Engineer: The target is the transcriptional activator HlyU from Polymorphum gilvum: MGKIFGSLFKGDTKGDREPETVEVEYNGYRIVAAPRQANGQWQVAGRIVLETEGTLRQHEFVRADHLSSREDAADFTVRKAKLMIDQQGERIFG

The starting nanobody, numbered sequentially along its chain, is: QVQLQESGGGLVQPGGSLRLSCAASGSIRFVLLEGWYRQTPGNQRELVATISFTGRITYADSLKGRFTISRENAENTVYLQMNSLKPEDTAIYYCKYYVLYRGGRTNEYWGQGTQVTVSS

In silico complex, binder last:
């Protein structure tokens, strides 16, 4: 109680404690792995970003896959994003 | 939260030069895109120049060769060197930062604008 209480008074908001993302550059794309916590597991989720002629294009994806650790879910997310890039390239963005 | 501060605008004669700067402060995890846009009254904001996270630079075709965008990564500052200025370059110049937040979200931030006036 006291430790949590003190933390709340020091910080601005709970949002400042959001988990860090895993970010990887791949073939000119930036992959952002941001797994989502659900019932003690971590759902595979991320974002793929590309710049073309001064315009940012972004694709957010969420998969059905859940893993027990955030690190494993992030690694899986990066792997799936690389496959999407390899298979679809810019067609990812529609 | 991110705050942008433009500076360097003002009044200049045709053929003159100005250097604009835009400093970003606040909680920035990663900059995806930095850029300059301009707007005249009654018109839409138009692209001037951008630098992406890969270092790729894009200029509006009509401004290529006269304007140069650059950045200082350690200070989150982007610059626009404007040479050979013409009366049609008169506009409010806005900087833009497109940033990555914690949690994997992105957001776009605009400066409040700096006036550039080129008059004979």
């Amino acid at each position: 109680m006291g430790k949590i209480f003190g933390s709340l008074f020091k910080g601005d908001t709970k949002g400042d404690r959001e988990p860090e993302t895993v970010e990887v550059e791949y073939n000119g794309y930036r992959i952002v792995a941001a797994p989502r916590q659900a019932n003690g597991q971590w759902q595979v989720a991320g974002r793929i970003v590309l710049e073309t002629e001064g315009t940012l294009r972004q694709h957010e994806f969420v998969r059905a896959d859940h893993l027990s650790s955030r690190e494993d879910a992030a690694d899986f997310t990066v792997r799936k994003a690389k496959l999407m890039i390899d298979q679809q390239g810019e067609r990812i963005f529609g | 939260q991110v705050q942008l501060q433009e500076s360097g605008g003002g009044l200049v004669q045709p053929g003159g030069s100005l250097r604009l700067s835009c400093a970003a402060s606040g909680s920035i995890r990663f900059v995806l895109l930095e850029g300059w846009y301009r707007q005249t009254p009654g018109n839409q904001r138009e692209l001037v120049a951008t630098i992406s996270f890969t270092g790729r630079i894009t200029y509006a075709d009509s401004l290529k060769g006269r304007f140069t965008i650059s950045r200082e990564n350690a200070e989150n500052t982007v610059y626009l060197q404007m040479n050979s200025l013409k009366p049609e370059d008169t506009a409010i110049y806005y900087c833009k930062y497109y940033v990555l937040y914690r949690g994997g979200r992105t957001n776009e931030y605009w400066g409040q604008g700096t006036q550039v006036t080129v008059s004979s």

Analyst: All structures and binding effects here come from computer prediction, not laboratory measurement.

Engineer: The first round pairs Ser52→Leu in the binder's CDR2 with Leu100→Phe in CDR3. Ser52 rests against target Glu51, and Leu100 against target Glu23 and Val32.

Analyst: Predicted affinity falls sharply, and the binder has no reliable placement. Both replacements are bulkier, so crowding is plausible, but either could be responsible.

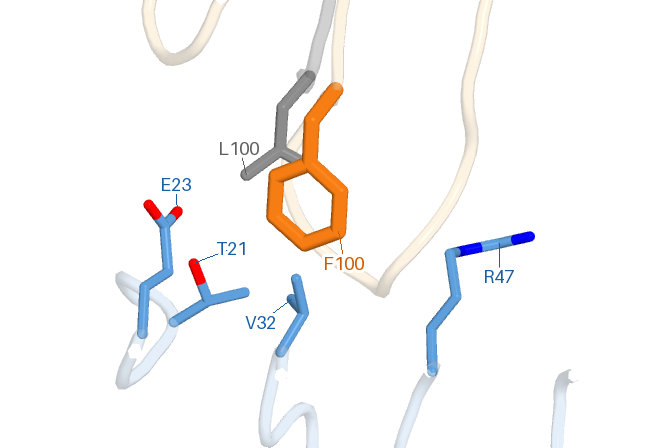
Leu100→Phe near Glu23, Val32 and Arg47, with the old side chain gray, the new one orange and target residues blue. Dashes in these pictures mark polar contacts in a single prediction; only those that persist from model to model count as bonds in the text.

Engineer: What about Ile57→Lys in CDR2? The isoleucine has no consistent contact with the target.

Analyst: The modelled interaction gets much weaker, with no dependable arrangement. The contacts don't explain why.

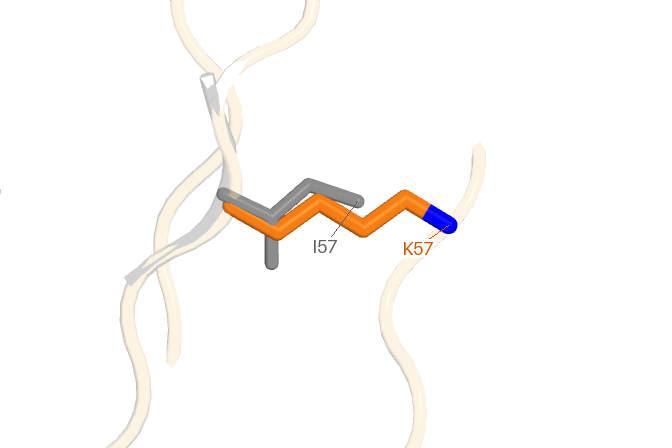
Ile57→Lys, with no target residue close enough to draw.

Engineer: Binder Arg102, in CDR3, forms a salt bridge with target Asp16 and hydrogen-bonds to its backbone. How does Arg102→His fare?

Analyst: Predicted affinity decreases, and the binding position becomes uncertain. Histidine is shorter and mostly neutral, so it probably cannot keep the salt bridge.

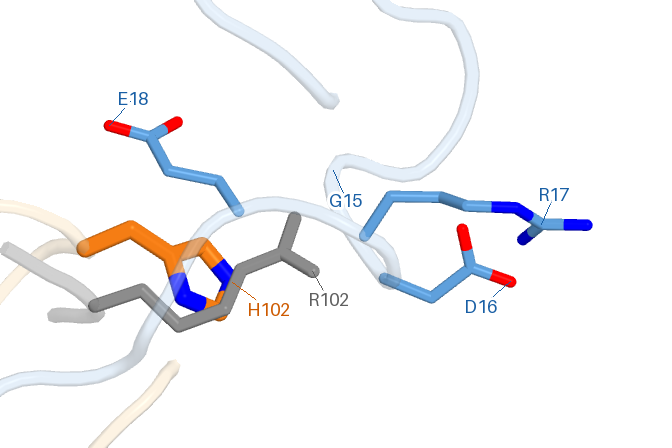
Arg102→His near target Asp16, Arg17 and Glu18.

Engineer: And Arg102→Tyr, replacing the same partner of target Asp16?

Analyst: That is predicted to weaken binding greatly, again without a clear placement. Both replacements suggest that this acidic stretch prefers a long, positive side chain to a ring.

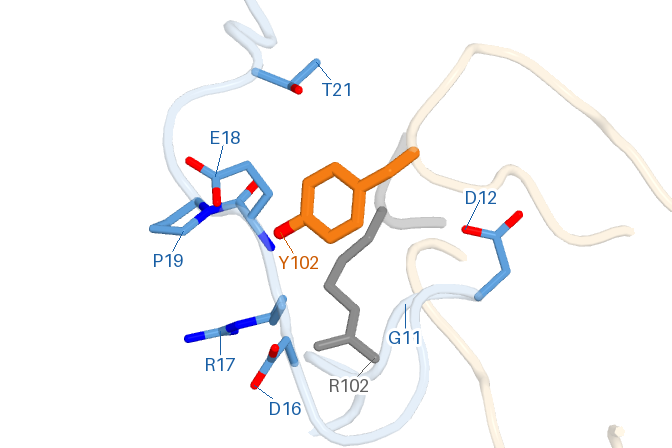
Arg102→Tyr near target Asp12, Asp16 and Glu18.

Engineer: Next come Thr50→Gln in CDR2 and Thr106→Val in CDR3. Thr50 lies against target Gly54, while Thr106 touches target Arg47 and Gln58, hydrogen-bonding to the latter.

Analyst: Predicted affinity drops steeply, and no convincing complex emerges. Valine keeps threonine's shape but lacks its hydroxyl, and glutamine may crowd the target loop. Their effects can't be separated.

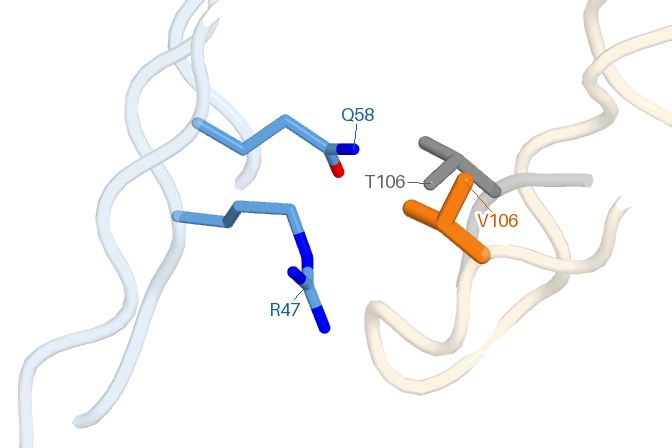
Thr106→Val beside target Arg47 and Gln58.

Engineer: How about Phe30→Tyr in CDR1 with Gly103→Asp in CDR3? Phe30 leans on target Arg30, and Gly103 only grazes target Glu18, Pro19, Thr21 and Ala34.

Analyst: The modelled interaction becomes far weaker, leaving the placement unresolved. Aspartate might repel target Glu18 or restrict the binder's loop, though tyrosine's added hydroxyl could also be at fault.

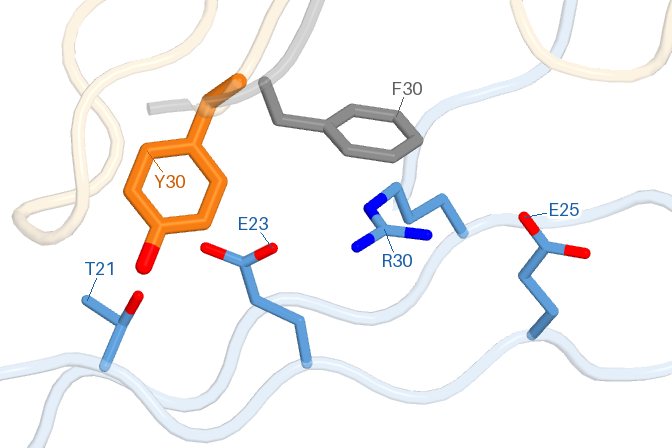
Phe30→Tyr near target Glu23, Glu25 and Arg30.

Engineer: Suppose we combine Thr50→Tyr and Thr106→Gln, at the contacts with target Gly54 and with target Arg47 and Gln58, respectively.

Analyst: Predicted affinity decreases greatly, with no trustworthy binding position. As with the earlier pair, a larger residue at 50 may not fit, or position 106 may need threonine's particular shape and hydroxyl.

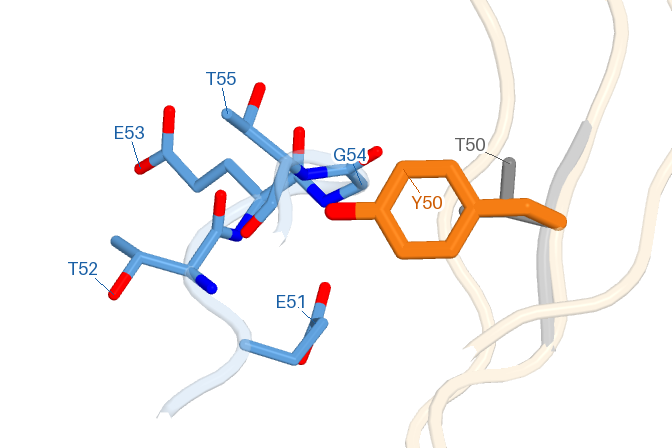
Thr50→Tyr beside the target segment from Glu51 to Thr55.

Engineer: Binder Phe53, in CDR2, sits against target Tyr29, Arg30, Val49 and Leu56. What does Phe53→Pro do?

Analyst: It is predicted to weaken binding severely, and the complex is poorly defined. Proline likely gives up the ring's broad nonpolar contact and may also distort the loop.

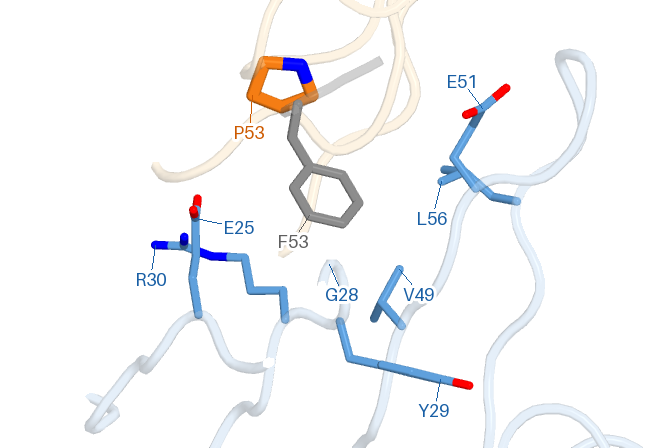
Phe53→Pro near target Tyr29, Arg30, Val49 and Leu56.

Engineer: And Tyr98→Gln in CDR3? The tyrosine touches target Leu56 and hydrogen-bonds to target Gln58.

Analyst: Predicted affinity falls a long way, and the binder finds no firm position. Glutamine can form hydrogen bonds, so the missing piece may be a flat ring against the leucine.

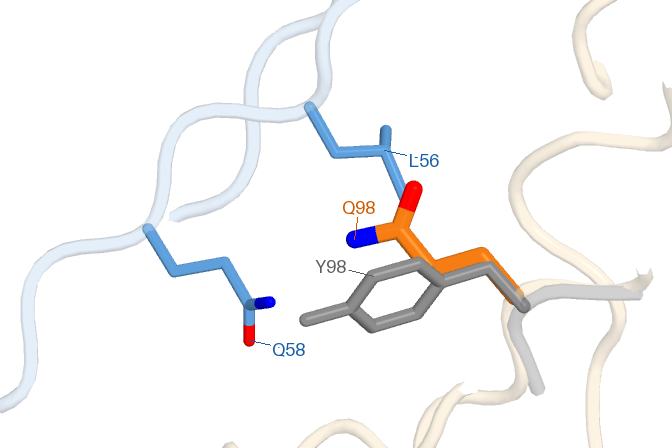
Tyr98→Gln beside target Leu56 and Gln58.

Engineer: What happens with Glu34→Gln in CDR1, where the glutamate makes no lasting target contact?

Analyst: Predicted affinity rises, making this the best design so far. Gln34 has no regular target contact either, and binder Phe53 loses touch with target Val49. The contacts don't explain the gain, though shedding a negative charge might suit a glutamate-rich target surface.

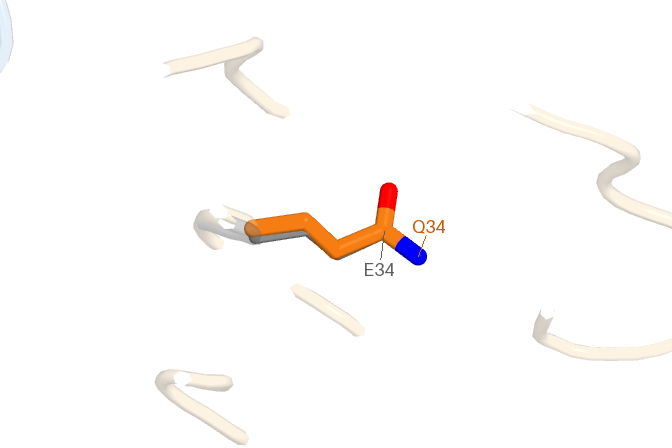
Glu34→Gln, with no target residue near enough to show.

Engineer: Keeping Gln34, what about Thr58→Arg in CDR2? The threonine lies against target Glu53 and Gly54 and hydrogen-bonds to the glycine's backbone.

Analyst: The modelled interaction gets much weaker, with no reliable placement. Despite the nearby glutamates, a short side chain close to the target backbone probably matters more here than positive charge.

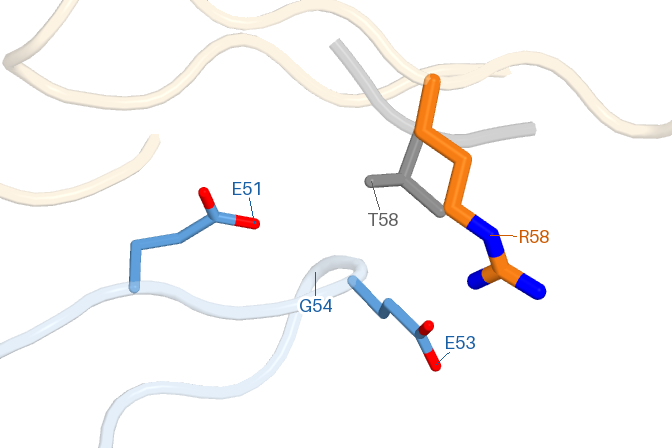
Thr58→Arg near target Glu51, Glu53 and Gly54.

Engineer: Binder Leu32, in CDR1, meets target Leu56. How does Leu32→Tyr compare?

Analyst: There is a large decrease in predicted affinity, and the arrangement is uncertain. A bulky ring with a polar tip may not fit this leucine-to-leucine contact.

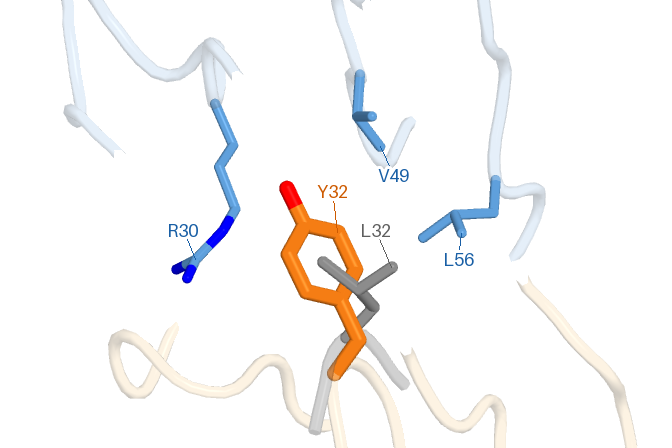
Leu32→Tyr near target Arg30, Val49 and Leu56.

Engineer: What of Tyr98→His, at the contact with target Leu56 and Gln58?

Analyst: It is predicted to strengthen binding and joins Gln34 in the best design so far. His98 keeps the Leu56 contact and the Gln58 hydrogen bond. Binder Arg102 gains contact with target Glu18, while binder Arg56 loses a hydrogen bond to the backbone of target Glu51. Unlike glutamine, histidine preserves a ring, and its smaller size may fit better than tyrosine's.

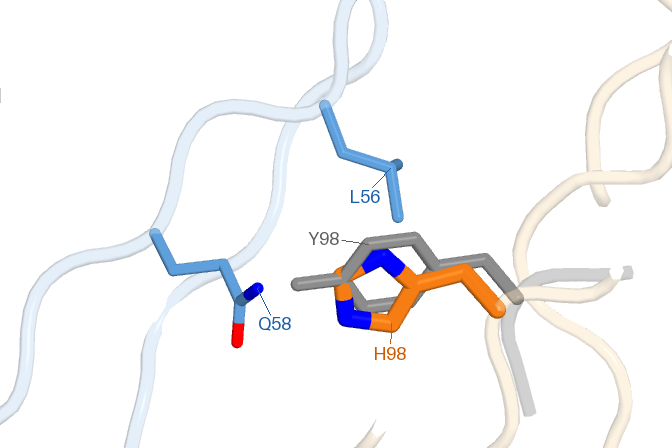
Tyr98→His beside target Leu56 and Gln58.

Engineer: Binder Gly104, in CDR3, hydrogen-bonds through its backbone to target Arg47. What does Gly104→Glu bring?

Analyst: Predicted affinity falls. Glu104 keeps that bond, touches target Val32, Ala34 and Arg47, and forms a salt bridge with target Arg36. However, it sits near target Glu60, and binder Leu100 loses contact with target Glu23. Charge repulsion and a shifted loop may outweigh the added contacts.

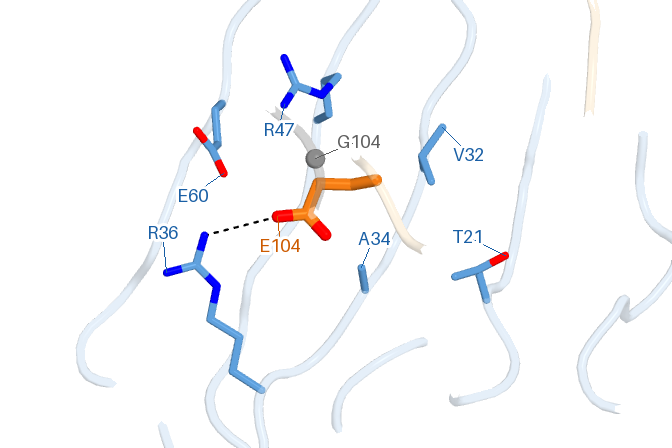
Gly104→Glu among target Val32, Ala34, Arg36, Arg47 and Glu60.

Engineer: Consider His98→Met with Thr106→Ser. Both original residues hydrogen-bond to target Gln58, with His98 also touching target Leu56 and Thr106 touching target Arg47.

Analyst: Together they are predicted to weaken binding greatly, and no clear complex forms. Methionine lacks histidine's ring and polar nitrogens, while serine lacks threonine's methyl group. Either loss could matter.

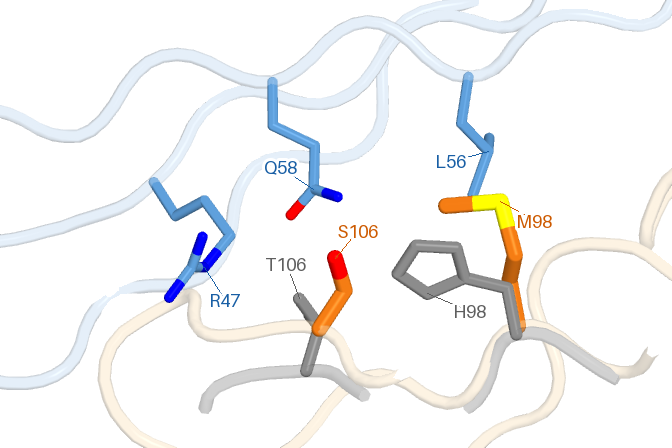
His98→Met and Thr106→Ser near target Arg47, Leu56 and Gln58.

Engineer: And Ser52→Ala in CDR2 with Tyr101→Leu in CDR3? Ser52 touches target Glu51, while Tyr101 has no persistent target contact.

Analyst: Predicted affinity increases, and both changes enter the best design so far. Ala52 still touches Glu51, Leu101 makes no consistent contact, and binder Arg29 gains contact with target Glu23. A small residue seems sufficient at 52, but neither change can be credited alone.

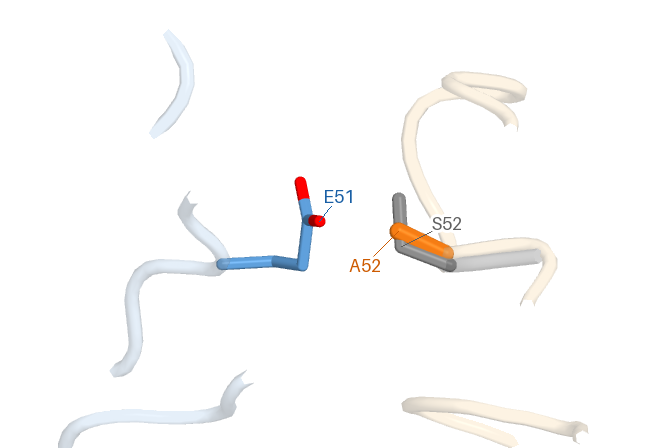
Ser52→Ala beside target Glu51.

Engineer: Which design is best overall?

Analyst: The one carrying Glu34→Gln, Ser52→Ala, Tyr98→His and Tyr101→Leu. Its modelled interaction is much stronger than the starting design's, and its interface is predicted with confidence.

Its sequence is: QVQLQESGGGLVQPGGSLRLSCAASGSIRFVLLQGWYRQTPGNQRELVATIAFTGRITYADSLKGRFTISRENAENTVYLQMNSLKPEDTAIYYCKYHVLLRGGRTNEYWGQGTQVTVSS

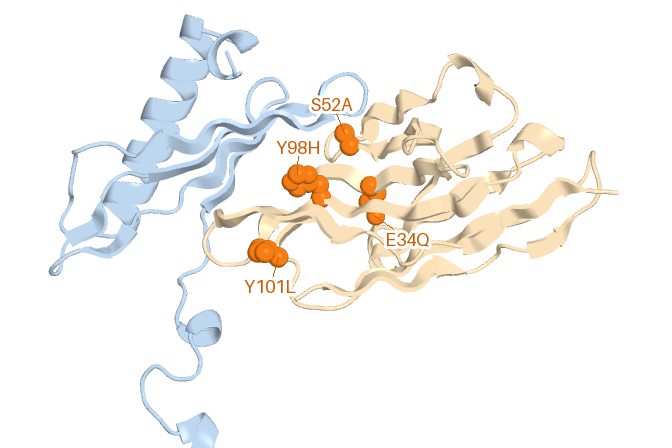
The final complex, with the target pale blue, the binder pale orange and the changed side chains as orange spheres.

Engineer: What does this target want from a binder?

Analyst: The predictions favor nonpolar contact with its strands: binder Leu32 and Leu33 on target Leu56, Phe30 and Phe53 on target Arg30, and Leu100 on target Val32. Target Gln58 is best served by a hydrogen-bonding ring at binder position 98, preferably histidine, alongside Thr106. Compact binder residues at 50, 52 and 58 suit the target loop from Glu51 to Gly54, although only 58 is tested alone.

Positive side chains complement the target's glutamates. In the final model, binder Arg29 pairs with Glu20 and Glu23, Arg56 with Glu51, and Arg105 with Glu18. Arginine is also preferred at binder position 102, although its initial salt bridge does not persist.

The predictions favor neutral glutamine over glutamate at binder position 34 and glycine over glutamate at 104. They argue against tyrosine at 32, lysine at 57, arginine at 58 and losing the ring at 53 or 98. Modest changes that preserve the close fit fare best.